Nanobody design against a PIN domain-containing protein

The binder covers a largely polar surface on a PIN domain-containing protein from the TACK group. The surface is made mostly of helices and loops, with many acidic side chains and a small hydrophobic patch. All structures and binding outcomes here come from a structure prediction model, and none has been measured at the bench.

Target: MPLIELDVLLAFINRSDRYHEVASRVIGAAISDESYHLSSVALIEMSLIYRSRSMELELEEDLRLLLSLFNGRTTQLTPLEAMRSVWIRRKYGLSFFDSLHAASAMSLDSTIVSFDEAYDGVEELRRIDPREW

Starting nanobody, the first baseline: QVQLQESGGGLVQAGSSLRLACAATGSISGFDRQGWYRQAPGKQRGMVAIIYDDGSTNYADSVKGRFTISRDNAKNTVYLQMNSLKPEDTATYYCHAKVYTRRGRGIKVRHYWGQGTQVTVSS

In silico complex, binder last:
Amino acid sequence: MPLIELDVLLAFINRSDRYHEVASRVIGAAISDESYHLSSVALIEMSLIYRSRSMELELEEDLRLLLSLFNGRTTQLTPLEAMRSVWIRRKYGLSFFDSLHAASAMSLDSTIVSFDEAYDGVEELRRIDPREW
Amino acid sequence: QVQLQESGGGLVQAGSSLRLACAATGSISGFDRQGWYRQAPGKQRGMVAIIYDDGSTNYADSVKGRFTISRDNAKNTVYLQMNSLKPEDTATYYCHAKVYTRRGRGIKVRHYWGQGTQVTVSS
Repeated sequence: MPLIELDVLLAFINRSDRYHEVASRVIGAAISDESYHLSSVALIEMSLIYRSRSMELELEEDLRLLLSLFNGRTTQLTPLEAMRSVWIRRKYGLSFFDSLHAASAMSLDSTIVSFDEAYDGVEELRRIDPREW
Repeated sequence: QVQLQESGGGLVQAGSSLRLACAATGSISGFDRQGWYRQAPGKQRGMVAIIYDDGSTNYADSVKGRFTISRDNAKNTVYLQMNSLKPEDTATYYCHAKVYTRRGRGIKVRHYWGQGTQVTVSS
């Protein structure tokens, strides 16, 4: 299964996002597969971003929505993925969390759904642009 | 609304130095990363140097030891000091920022790109 990056989740949650319709098609496809697991790394990053902006009530609402849609099915972040993310960050220049997303996708099918073109430079990944879904 | 404006490009001789600047209009808060990318004719756009929100940096192997990225938070400006320039450094240099912005109760991911500044290094 491809990893759905936080940028797609945020565009889905935010109805006024110019990519909301595109992100909603991606999320709709993922929901229709009862074996699909929502990325725990994406939810962790989301939590830190919301907290840094004092958006704890909005975070609770948005996490409840996402977890309800996937019936609580989430991936696990393993120590191997954390270790791999260090090397990815050094090699490819991704941010801390983008390196974790890349490592998490590599533990799946090595496909990431994201608007962020930085993933195109990662030899081990294939990025799917949601606008091309 | 954030706009990025590059400056400092030009035509120089091999071995020279240049300093690129990327000024942002408005305040950038909540950035994930900022950096410089370059694209030579017939090549794909590639990373040159990145500075992260925690102040750490990363460089392409081809520029390590010659280029230095830095950020002046007071001026909302990212710099690229380019020393010991070589003809293979000839490219259009683009400034980039990935930023998380709050709009109402929502968080949006924004990617900002500058228009590019030309660097030409003659032998």

Numbering is sequential along each chain and follows no antibody scheme. All changes are in the binder.

Variant 1. Y100F removes the hydroxyl from CDR3 Tyr100, which hydrogen bonds to target Glu45, lies against Leu10 and Ile49, and reaches Arg53 through its backbone. The change leaves predicted binding about the same, and the baseline stays. Phe100 keeps the Ile49 and Arg53 contacts, so the bond to Glu45 seems to add little.

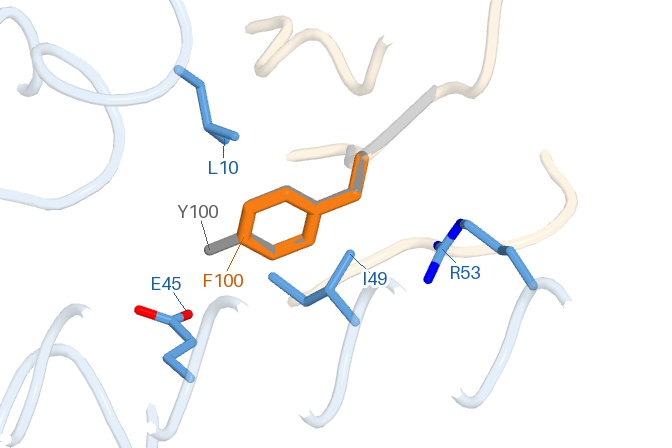
Y100F near target Leu10, Glu45, Ile49 and Arg53, with the old side chain gray, the new one orange and target residues blue. In every panel, a dashed line is a polar contact in that particular model; only those that persist from model to model count as bonds in the text.

Variant 2. S29E/K108E/V109H alters CDR1 Ser29, which grazes target Arg53, and CDR3 Lys108 and Val109, which rest on target Asn14 and Asp7 respectively. With these changes in place, predicted binding falls, and they are dropped. Glu29 finds no steady partner, His109 touches target Leu6, Asp7 and Leu10, and Glu108 sits against target Asp17. Repulsion between those last two carboxylates is a plausible cause, though no change is isolated.

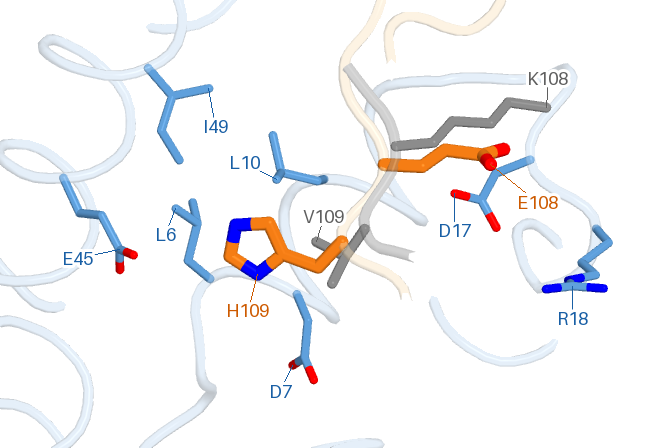
V109H and K108E with target Leu6, Asp7, Leu10 and Asp17.

Variant 3. D32L replaces CDR1 Asp32, which hydrogen bonds to target Ser95 but lies near the like charges of Glu45 and Asp98. The predicted outcome against the baseline is a large loss, and the change is discarded. The binder can no longer be placed with confidence. Leucine removes the repulsion, but is probably too bulky and hydrophobic for this polar spot.

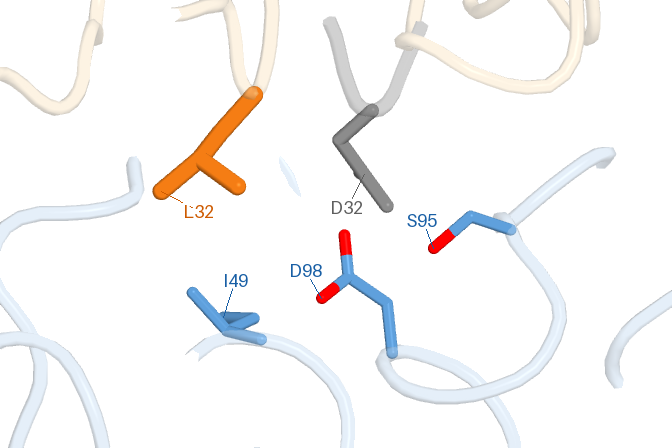
D32L with target Ile49, Ser95 and Asp98.

Variant 4. K98M neutralizes CDR3 Lys98, which forms a salt bridge with target Asp116. Relative to the baseline, it seems to strongly disfavor the modelled complex and is not kept. No reliable binding geometry emerges. Methionine is close to lysine in size, which points to the positive charge as the feature this acidic site needs.

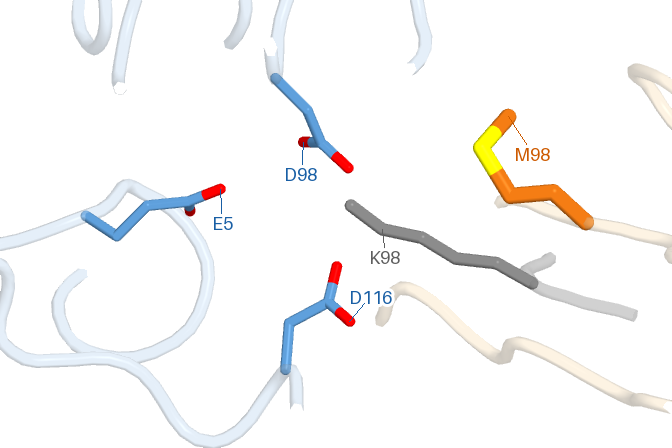
K98M with target Glu5, Asp98 and Asp116.

Variant 5. H111Y enlarges CDR3 His111, which only brushes target Asp116. Introduced into this binder, it improves predicted binding and enters the baseline. Tyr111 lies against target Phe115 and Asp116 and hydrogen bonds to Asp7. The longer side chain appears to fill space that histidine leaves open, outweighing a lost salt bridge between binder Asp54 and target Arg89.

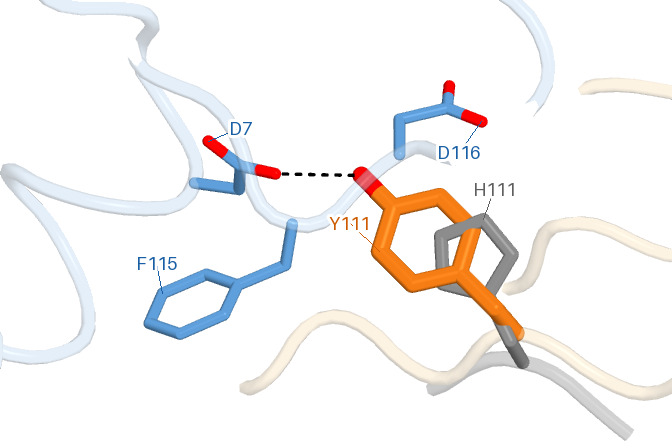
H111Y with target Asp7, Phe115 and Asp116.

Variant 6. Y52D/I107Q/V109Y spans two loops. CDR2 Tyr52 covers target Arg89, Leu94 and Ser95 and bonds to the backbone of Gly93 and Leu94. In CDR3, Ile107 nestles among target Leu10, Ile49, Tyr50 and Met55, while Val109 touches target Asp7. The variant is predicted to be a much weaker binder and is set aside. Its placement is too uncertain to read contacts from. A polar glutamine on the hydrophobic patch is one suspect, but the other changes may contribute.

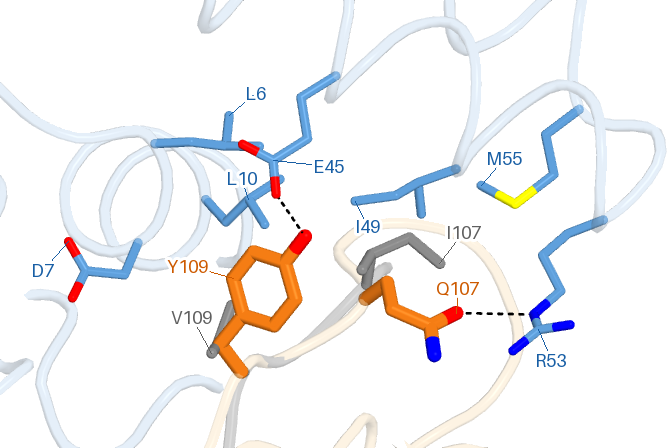
I107Q and V109Y with target Asp7, Leu10, Ile49 and Met55.

Variant 7. Y52E/K108R replaces Tyr52, on the target loop from Gly93 to Ser95, and Lys108, now in faint contact with target Ser16 and Asp17. The pair strengthens predicted binding and is carried forward. Glu52 touches target Ser95 and bonds to the Phe96 backbone, while Arg108 bonds to target Ser16. Binder Arg45 also gains a salt bridge to target Glu117. The new polar contacts may explain the gain, but neither change can be credited alone.

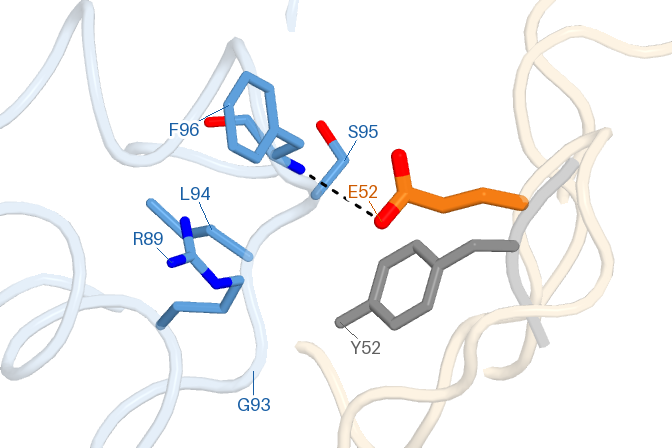
Y52E with target Arg89, Gly93, Leu94, Ser95 and Phe96.

Variant 8. S29I/E52N/N58F changes Ser29, which has no steady partner, Glu52, on target Ser95 and Phe96, and CDR2 Asn58, on target Arg89, Gly93 and Leu94. With all three in place, predicted binding rises, and this becomes the baseline. Ile29 leans on target Arg53, Asn52 touches target Ser95 and bonds to the Gly93 backbone, and Phe58 covers target Lys91, Tyr92 and Gly93. Added nonpolar packing and one less negative charge plausibly act together.

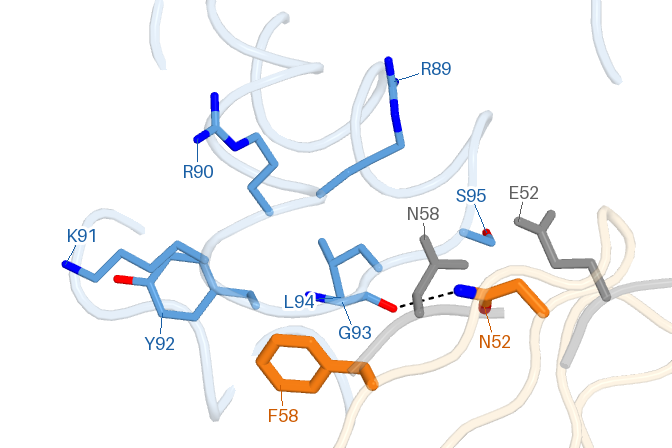
N58F and E52N with target Lys91, Tyr92, Gly93 and Ser95.

Variant 9. Y100F/R108S trims Tyr100, which contacts target Glu45 and Ile49, and Arg108, which bonds to target Ser16 and pairs with Asp17. Against the baseline, the predicted outcome is a wash, and neither is adopted. Phe100 stays on Ile49, and Ser108 hydrogen bonds to target Asn14 and Asp17. These bonds may offset the salt bridges to Asp17 lost from binder positions 108 and 110.

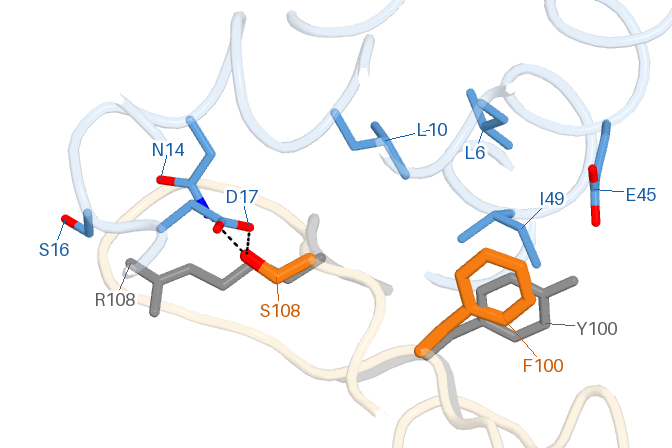
Y100F and R108S with target Asn14, Ser16, Asp17, Glu45 and Ile49.

Variant 10. Y100F returns alone on the current baseline, where Tyr100 still bonds to target Glu45 and rests on Ile49. It seems to leave modelled complex formation essentially unaffected, so tyrosine stays. Phe100 retains the Ile49 contact, again suggesting that the hydroxyl is dispensable.

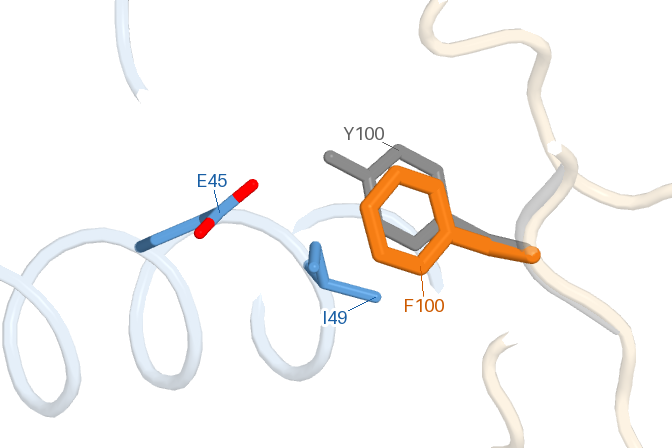
Y100F with target Glu45 and Ile49.

Variant 11. D32S/R108S shortens Asp32, bonded to target Ser95, and Arg108, engaged with target Ser16 and Asp17. In this binder the pair has no appreciable effect on predicted binding, and the baseline holds. Ser32 only skims target Ser95 and Asp98, while Ser108 again bonds to target Asn14 and Asp17. At position 32, relief of repulsion may balance the lost hydrogen bond, which suggests that leucine's trouble is its bulk or hydrophobicity.

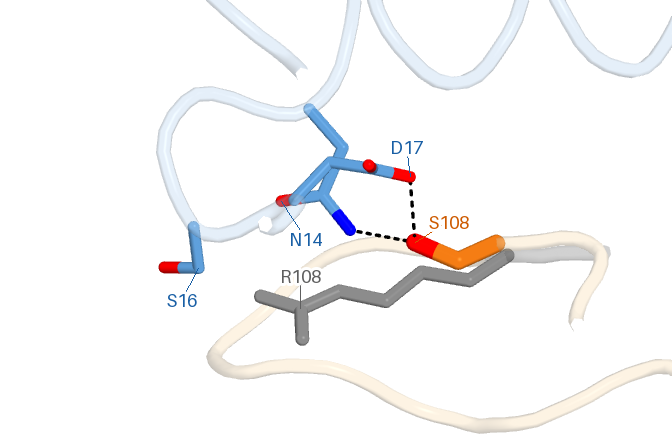
R108S with target Asn14, Ser16 and Asp17.

Variant 12. R33K/G106Q alters CDR1 Arg33, salt-bridged to target Asp98 and Asp116, and CDR3 Gly106, which grazes target Asn14. This variant is computed to be a far weaker binder and is rejected. Lys33 keeps both bridges, and Gln106 touches target Asn14 and bonds to Ser16, so the local contacts do not explain the loss. The cause may be indirect: binder Lys98 trades its bridges with target Glu5 and Asp116 for one with Glu45, and binder Asn52 loses its bond to target Gly93. The loop may also need glycine's flexibility.

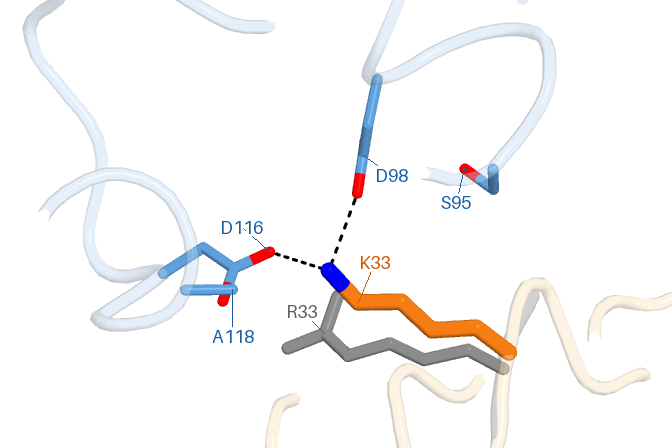
R33K with target Ser95, Asp98, Asp116 and Ala118.

Variant 13. V109A shrinks Val109, which sits against target Asp7. It leaves expected binding roughly unchanged, and valine is retained. Ala109 still reaches Asp7, so a small side chain seems sufficient here.

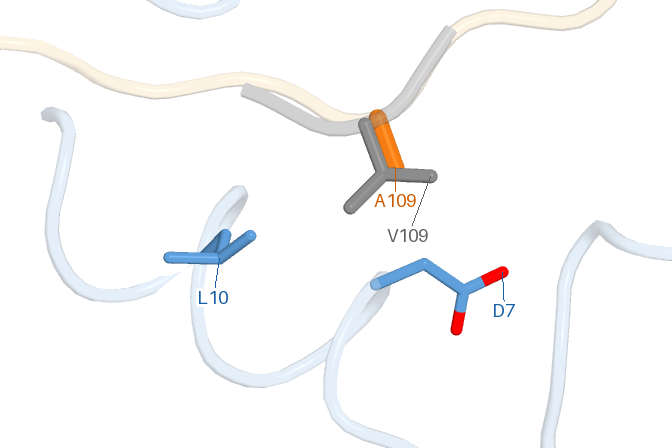
V109A with target Asp7 and Leu10.

Variant 14. Y100F/R102F/R105G changes Tyr100, on target Glu45 and Ile49, and two CDR3 arginines. Arg102 lies on target Met55 near the like charge of Arg53, and Arg105 touches target Glu58 and forms salt bridges with Glu61 and Asp62. With these changes in place, predicted binding stays about level, and the baseline stands. Phe100 and Phe102 keep the Ile49 and Met55 contacts, while Gly105 scarcely meets the target. The lost bridges may be worth little in water, or removing repulsion at position 102 may compensate.

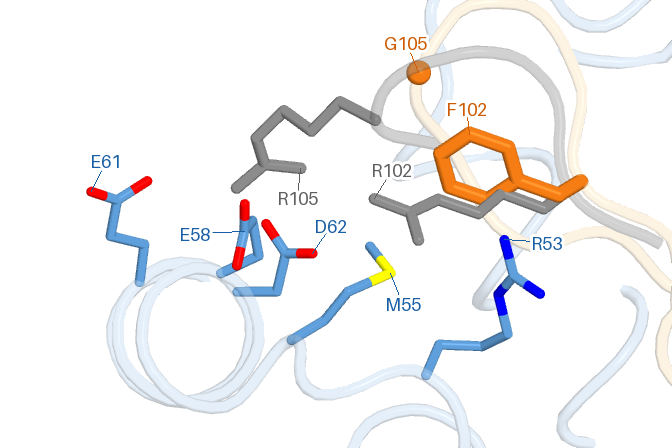
R102F and R105G with target Arg53, Met55, Glu58, Glu61 and Asp62.

Variant 15. Y100N/I107V/Y111R replaces Tyr100, on target Glu45 and Ile49, Ile107, on target Tyr50 and Met55 with a backbone bond to Asn14, and Tyr111, on target Asp7, Phe115 and Asp116. The predicted outcome against the baseline is a large loss, and nothing is kept. The model settles on no dependable arrangement. Removing two rings and shortening the isoleucine probably strips away too much packing, though the share of each is unknown.

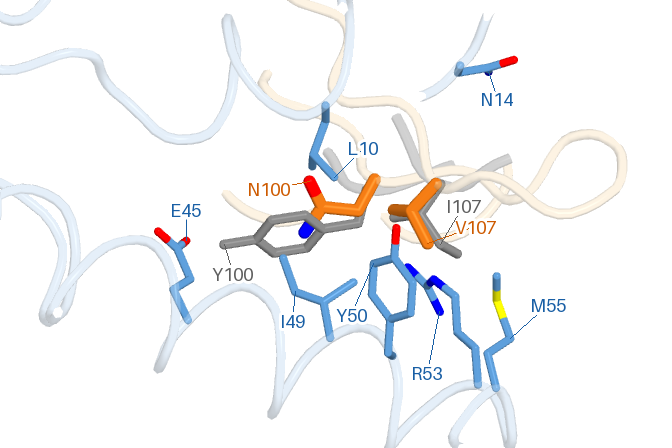
I107V and Y100N with target Glu45, Ile49, Tyr50 and Met55.

The best design overall is variant 8, which carries S29I/Y52N/N58F/K108R/H111Y relative to the start. It is predicted to bind far better than the starting nanobody, and its interface is modelled with confidence.

Final design: QVQLQESGGGLVQAGSSLRLACAATGSIIGFDRQGWYRQAPGKQRGMVAIINDDGSTFYADSVKGRFTISRDNAKNTVYLQMNSLKPEDTATYYCHAKVYTRRGRGIRVRYYWGQGTQVTVSS

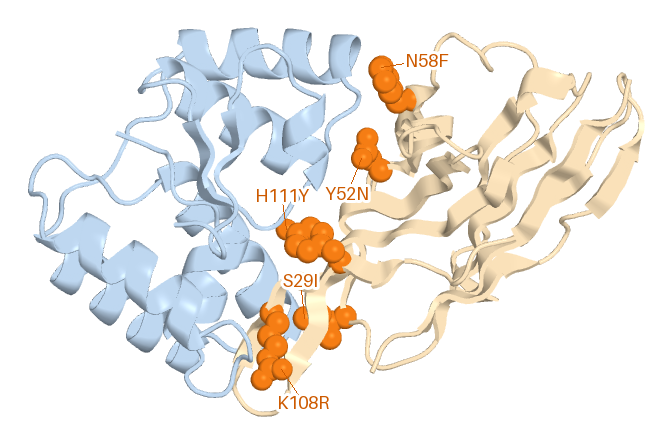
The final complex, with the target pale blue, the binder pale orange and side chains that differ from the start as orange spheres.

The predictions favor a binder that meets the target's acidic cluster of Glu5, Asp98 and Asp116 with positive charge. Binder Lys98 is the clearest case, and Arg33 is safest left alone, as is Gly106. They also favor packing around that cluster: tyrosine at 111 against target Phe115, an aromatic ring at 100 on target Ile49, and probably isoleucine at 107 on target Tyr50 and Met55. Binder Ile29, Asn52 and Phe58 are favored as a group. Position 108 accepts arginine or serine as a hydrogen bond partner, 109 accepts valine or alanine, and 32 suits a small polar residue. The arginines at 102 and 105 appear replaceable, at least together. The predictions argue against neutralizing Lys98 or putting a bulky hydrophobe at 32. Less certainly, because these changes come in combinations, they argue against an acid at 108, a ring at 109, a polar residue at 107 and loss of the CDR3 aromatic rings.